Researcher: What surface of the target does the binder cover?

Modeller: A largely hydrophobic face of beta strands and their bordering loops, on a secreted protein from Enterobacteriaceae. All structures and outcomes here are computed rather than measured, so real binding may differ.

Researcher: The target sequence is: MMLKMVMLFLMFFPCYCLPMDIKNIKDCKLEEGNKVKLISLSTVDGSTPYLIFDNVIVSAFLDGSIYSGDIILSKCIHHSLIFALNYGAPYMKGCLITGLSASAERSYKPNGFCFAERNIPESVWFGEDHTLIIIKNNNSVGEWRGKYIIYDSRGDEAQTFNKLPDTKNYKIYRLDLSK

The starting design, a 77-residue minibinder with three helices, is: QPRGGRPPTRAEHLMFIAIYFFKRGEIVTRPALLNAQHIISEALRDYGDQMTAEERDEGERTLAEIERRLREIDAQQ

Co-folded model of the target and the binder:
């Protein structure tokens, strides 16, 4: 007890060498015991999300892009992390993160897929060989195109639909009711 | 050697994060040390002359310590 308190006190004698603040936002278990941590790096320019996989540090967005703003969604679902960043209302960008891959020599990038819409996802549907992110379509932008915007892990672009797919063979996680 | 008022780049962000977690003793395995080494080396190479002296010095010291720990791990094989 006393020795741990002394060590903790010494650790709180900081040398602030860099003007930044790092916050842990969410920790999730992934497949096969792997873990991911969502952190936020705050500077004078805003807060930017980053990922840590068991101590390997990578960009949070799959293409390496930087966005700053407020993290408005962070949840662990089905051995995955889903997050979303509001980077200028009403716009947001987010990703579903499932793992980590080597992308080049000593370089890594997250596995998953991303979305960029005006609403957070209402649900995520995990199928046998693919994943769907379901987002309610904004009536002011695309009402005549369909009620839902669906991102599919197998495709490059979202598509709109008036009806949701058959729920059979999916494990469905609803997000809009659990705020 | 001020950054010139520009926001930090992604490489500089990653370097700051790597330094932060290394100092906390959280970067200890060979893969994590190699990742941190790569991150800090890239930031110093590409942006070192645009960093503040404090930022550059901290990155160089951290990189040297990471490299020493990697040599220790490799010597134990």
């Amino acid at each position: 007890m006393m020795l741990k308190m002394v060590m903790l006190f010494l650790m709180f004698f900081p040398c602030y060498c860099l003007p930044m603040d790092i916050k842990n936002i969410k920790d999730c278990k992934l497949e096969e015991g792997n873990k991911v941590k969502l952190i936020s790096l705050s500077t004078v320019d805003g807060s930017t999300p980053y990922l840590i996989f068991d101590n390997v540090i990578v960009s949070a967005f799959l293409d390496g892009s930087i966005y700053s703003g407020d993290i408005i969604l962070s949840k662990c679902i089905h051995h995955s992390l889903i997050f979303a960043l509001n980077y200028g209302a009403p716009y947001m960008k987010g990703c579903l993160i499932t793992g980590l891959s080597a992308s080049a020599e000593r370089s890594y990038k997250p596995n998953g897929f991303c979305f960029a819409e005006r609403n957070i996802p209402e649900s995520v549907w995990f199928g046998e060989d693919h994943t769907l992110i379901i987002i309610k379509n904004n009536n002011s932008v695309g009402e005549w195109r369909g009620k839902y915007i669906i991102y599919d892990s197998r495709g490059d672009e979202a598509q709109t639909f008036n009806k949701l797919p058959d729920t059979k063979n999916y494990k469905i996680y609803r997000l809009d009711l659990s705020k | 050697q001020p950054r010139g008022g520009r926001p930090p780049t992604r490489a500089e962000h990653l370097m700051f994060i790597a330094i932060y977690f290394f100092k906390r003793g959280e970067i200890v395995t060979r893969p994590a040390l190699l990742n941190a080494q790569h991150i800090i080396s890239e930031a110093l190479r590409d942006y070192g002359d645009q960093m503040t002296a404090e930022e550059r010095d901290e990155g160089e010291r951290t990189l040297a310590e990471i490299e020493r720990r990697l040599r220790e791990i490799d010597a134990q094989q």

What does L14K do in the first trial?

Modeller: Binder Leu14, in helix 1, rests against target Tyr50 and Val58. The mutant scores far below the start. Lysine keeps Tyr50 but loses Val58, and its charge probably suits this nonpolar patch poorly.

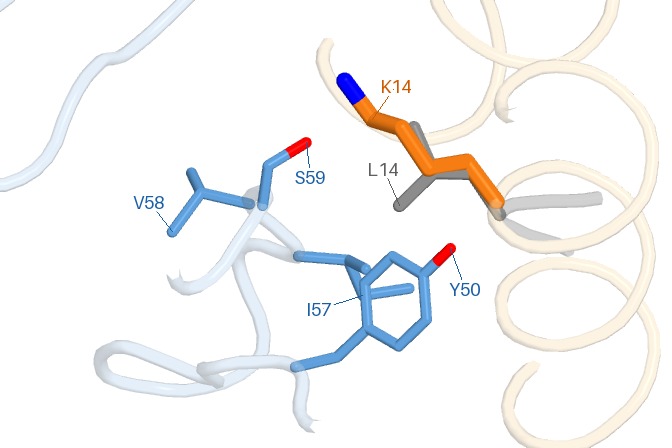
L14K beside target Tyr50 and Val58, with the old side chain gray, the new one orange and target residues blue. Only one of the repeated predictions is pictured each time, with dashes for its possible hydrogen bonds; only those that persist from model to model count as bonds in the text.

Researcher: What about Y20M with L34I?

Modeller: Binder Tyr20 in helix 1 touches target Met20 and Ile22, while Leu34 in helix 2 meets target Arg106. The pair is predicted to be strongly deleterious. The new methionine keeps only Ile22, the isoleucine just grazes target Glu105, and binder Gln37 loses its hydrogen bond to Arg106. Thinner packing at either site could be responsible.

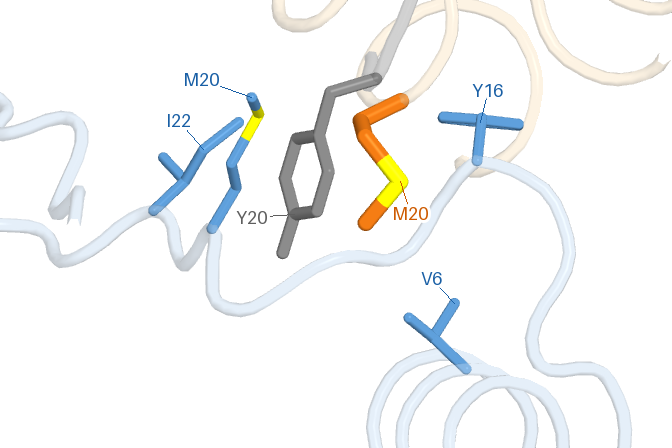
Y20M near target Met20 and Ile22.

Researcher: And E54A, in helix 3?

Modeller: Binder Glu54 only brushes target Cys17. The mutation is predicted to be neutral and is not kept. Alanine makes no lasting contact, and there was probably little to lose.

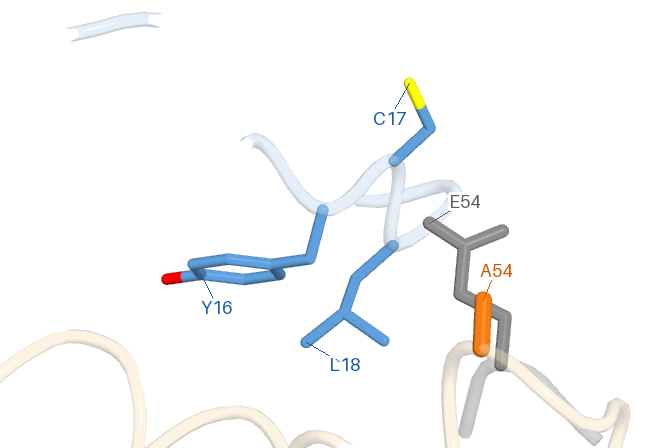
E54A with target Tyr16, Cys17 and Leu18.

Researcher: How do F16L and N35L fare together?

Modeller: Binder Phe16 in helix 1 covers target Leu18 and Met20. Binder Asn35 in helix 2 touches target Val56 and Tyr108 and hydrogen bonds to the Ile57 backbone. This variant scores far below the start and cannot be placed reliably on the target. Leucine's side chain cannot make that hydrogen bond, but losing the aromatic ring may matter too.

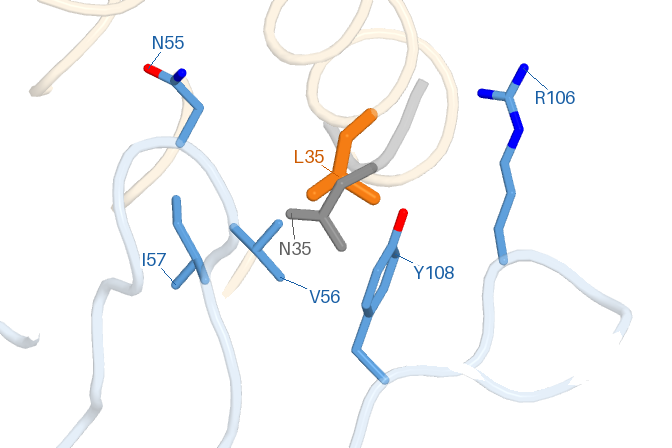
N35L among target Val56, Ile57 and Tyr108.

Researcher: What happens with A32D?

Modeller: Binder Ala32, in helix 2, sits against target Asn55. The change is predicted to be strongly deleterious. Aspartate adds a hydrogen bond to Asn55, but binder Asn35 and Gln37 lose theirs to target Ile57 and Arg106. Accommodating a larger, charged group seems to disturb the rest of the helix.

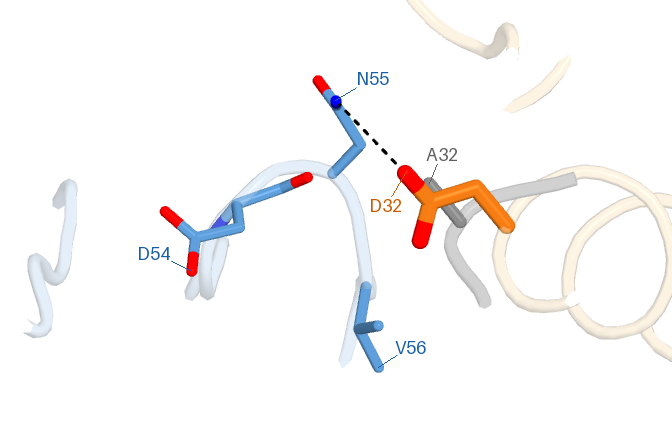
A32D beside target Asp54, Asn55 and Val56.

Researcher: And R10N, in helix 1?

Modeller: Binder Arg10 touches target Gly64 and Ile66 and hydrogen bonds to the Gly64 backbone. The mutant scores above the start and becomes the best design so far. Asparagine keeps Ile66 and hydrogen bonds to target Tyr50 and Ser59. A short amide may anchor the helix more precisely than a long, flexible arginine.

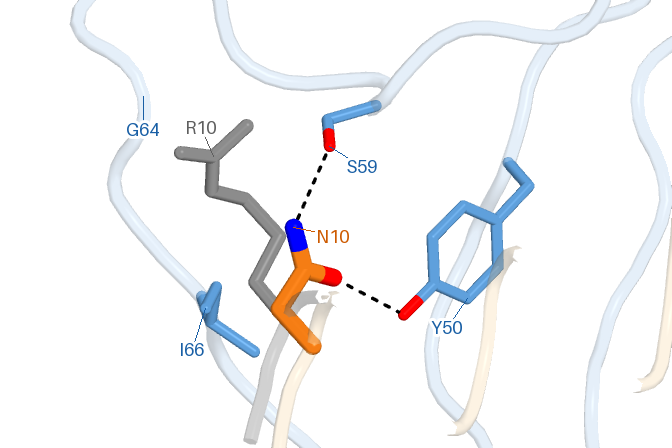
R10N with target Tyr50, Ser59, Gly64 and Ile66.

Researcher: On that background, what do L14K and Q37E do?

Modeller: Here binder Leu14 touches target Tyr50, and Gln37 in helix 2 has no stable partner. The pair scores far below the best design so far. Lysine contacts target Tyr50 and Ile57, and glutamate forms a salt bridge with target Arg106. Given its earlier result alone, the lysine is the likelier cause.

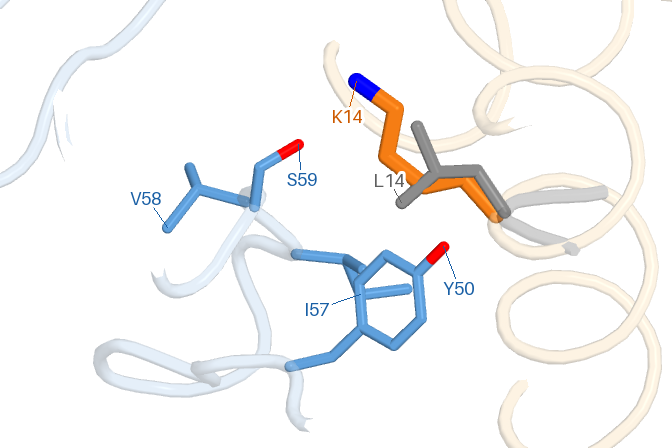
L14K near target Tyr50 and Ile57.

Researcher: What about F21Y with E58A?

Modeller: Binder Phe21 in helix 1 nestles among target Ile22, Ile39 and Ile52, while Glu58 in helix 3 has no persistent contact. The prediction is neutral, and neither is kept. Tyrosine retains Ile22 and Ile52 but loses Ile39, and alanine stays uninvolved. Preserving the ring probably preserves enough packing.

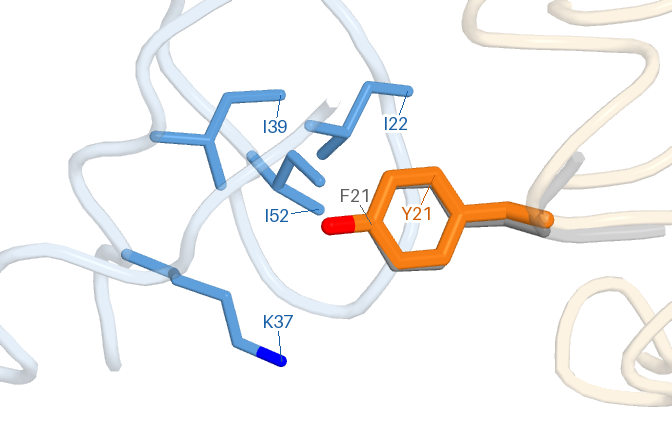
F21Y among target Ile22, Ile39 and Ile52.

Researcher: And L14A with E54I?

Modeller: Binder Leu14 leans on target Tyr50, while binder Glu54 has no regular partner. This combination is predicted to be strongly deleterious, with no dependable placement on the target. Alanine is plausibly too small to fill leucine's space, though the trial does not separate the mutations.

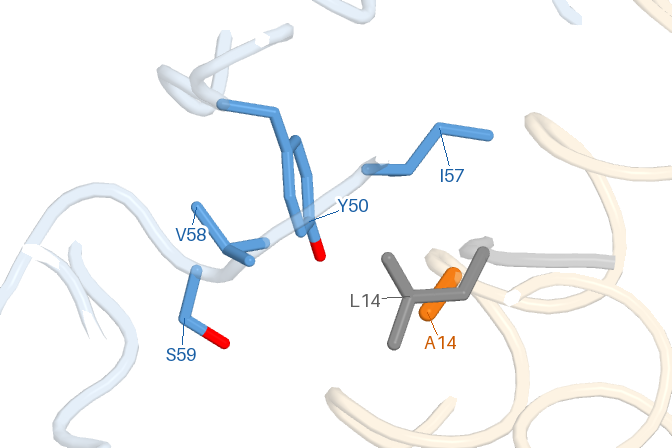
L14A beside target Tyr50, Ile57 and Val58.

Researcher: What does L14D do alone?

Modeller: It replaces the same leucine against target Tyr50, and scores far below the best design so far. Aspartate hydrogen bonds to Tyr50, but the binder shifts. Its Asn10 and His13 lose their bonds to Tyr50, and Asn10 also lets go of target Ser59. Taken together, the substitutions suggest that position 14 needs nonpolar bulk.

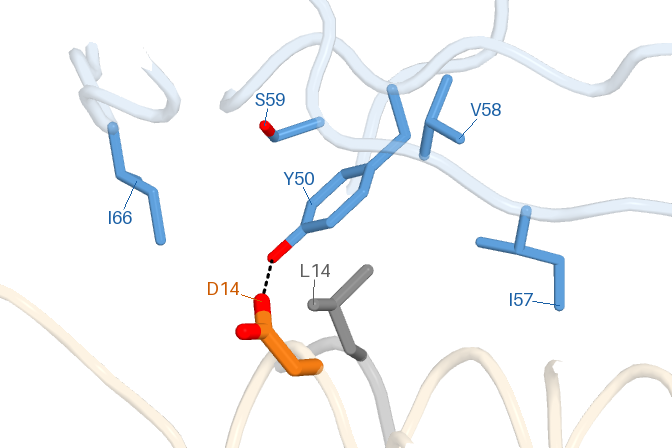
L14D with target Tyr50, Val58 and Ser59.

Researcher: How about H13L with H38W?

Modeller: Binder His13 in helix 1 touches target Leu41 and Tyr50, hydrogen bonding to the latter, while His38 in helix 2 skims target Arg106. The pair is predicted to be deleterious. Leucine keeps that packing without the hydrogen bond, and tryptophan lies against target Arg106 and Ser107. The missing bond may explain this, although the bulky tryptophan could contribute.

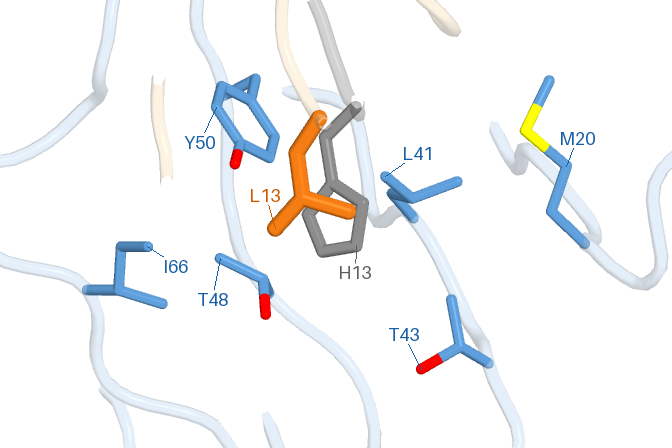
H13L near target Leu41, Thr48 and Tyr50.

Researcher: What follows from P8Y with P31K?

Modeller: Binder Pro8, in the loop before helix 1, has no settled contact, and Pro31 in helix 2 only grazes target Val56 and Tyr108. The pair is predicted to be beneficial, and both join R10N in the best design so far. Tyrosine meets target Thr43, and its backbone hydrogen bonds to target Asp45. Lysine lies along Val56 and Tyr108, presumably using its hydrocarbon stretch. Either or both may help by extending the interface.

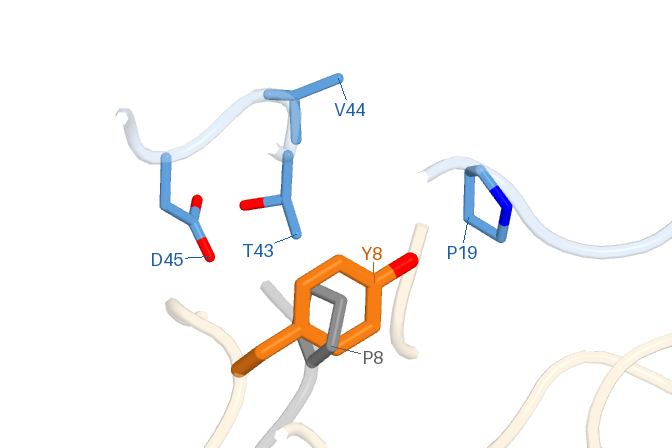
P8Y beside target Thr43, Val44 and Asp45.

Researcher: And E26L with K31F?

Modeller: Binder Glu26, in a loop, hydrogen bonds through its backbone to target Asn55, and binder Lys31 touches target Val56 and Tyr108. The variant scores below the best design so far. Both replacements keep those contacts, but binder Leu34 loses target Arg106, and binder Asn35 loses Tyr108 and a hydrogen bond to the Arg106 backbone. Either mutation might be unsettling helix 2.

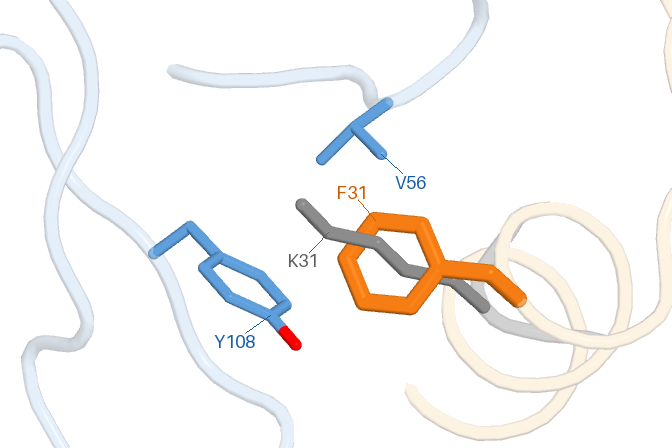
K31F with target Val56 and Tyr108.

Researcher: What about Q1E with A32S?

Modeller: The binder's N-terminal Gln1 touches target Val44, and its Ala32 meets target Asn55. The pair scores about level with the best design so far and is not kept. Glutamate loses the Val44 contact, while serine stays against Asn55. Unlike aspartate, a small uncharged residue apparently fits there.

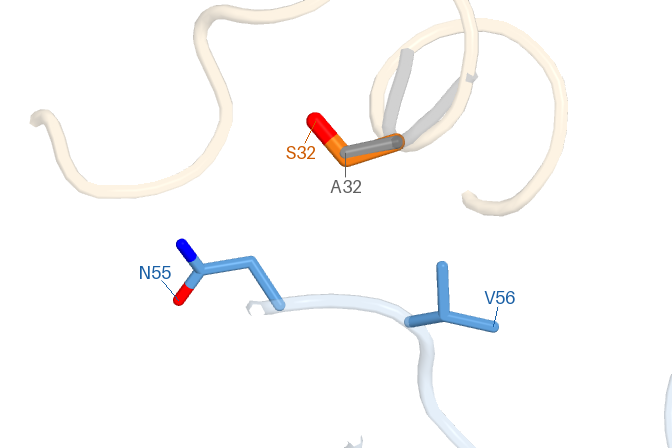
A32S beside target Asn55 and Val56.

Researcher: And I17W with N35V?

Modeller: Binder Ile17 in helix 1 is surrounded by target Ile22, Ile39, Leu41, Tyr50 and Ile57. Binder Asn35 touches target Val56 and Tyr108 and hydrogen bonds to the backbones of Ile57 and Arg106. The prediction is strongly deleterious, and no trustworthy bound arrangement emerges. Tryptophan may overfill the pocket, and valine lacks the bonding amide, but their effects cannot be separated.

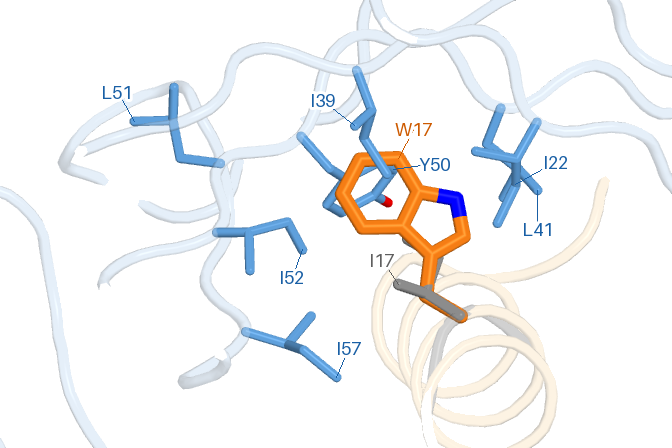
I17W, laid onto the earlier design's pose, among target Ile22, Ile39, Leu41, Tyr50 and Ile57.

Researcher: Which design is best overall?

Modeller: The one carrying P8Y, R10N and P31K, which scores far above the start and has a confidently predicted interface: QPRGGRPYTNAEHLMFIAIYFFKRGEIVTRKALLNAQHIISEALRDYGDQMTAEERDEGERTLAEIERRLREIDAQQ

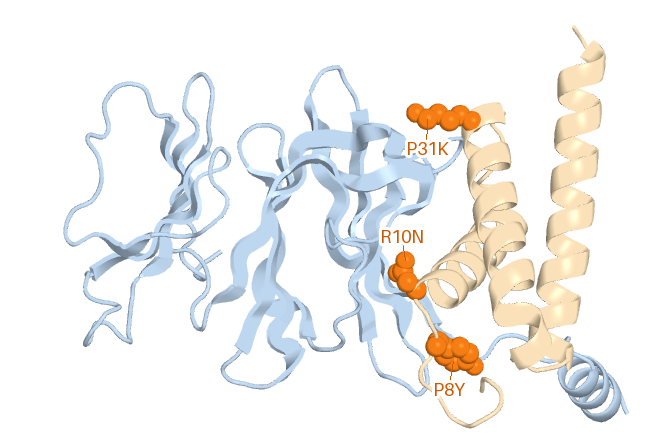
The final complex, with the target pale blue, the binder pale orange and the side chains changed by P8Y, R10N and P31K as orange spheres.

Researcher: So what does this target want from a binder?

Modeller: The predictions favor a hydrophobic face on helix 1, with Leu14 against target Tyr50 and Val58, Ile17 and an aromatic residue at 21 in the target's isoleucine cluster, and Phe16 and Tyr20 around target Met20. Beside that core, they favor compact hydrogen bonding side chains: binder Asn10 and His13 toward target Tyr50, and binder Asn35 toward the target backbone. At the edges, binder Tyr8 and Lys31 are favored as a pair, and position 32 suits a small uncharged residue. The evidence is cleanest for positions 10, 14 and 32, which are each mutated alone.

The predictions argue against charge at 14 or aspartate at 32 and, less directly, against shrinking 14, enlarging 17 or making 13 or 35 nonpolar. They also disfavor gaining a hydrogen bond or salt bridge at the expense of the surrounding interface.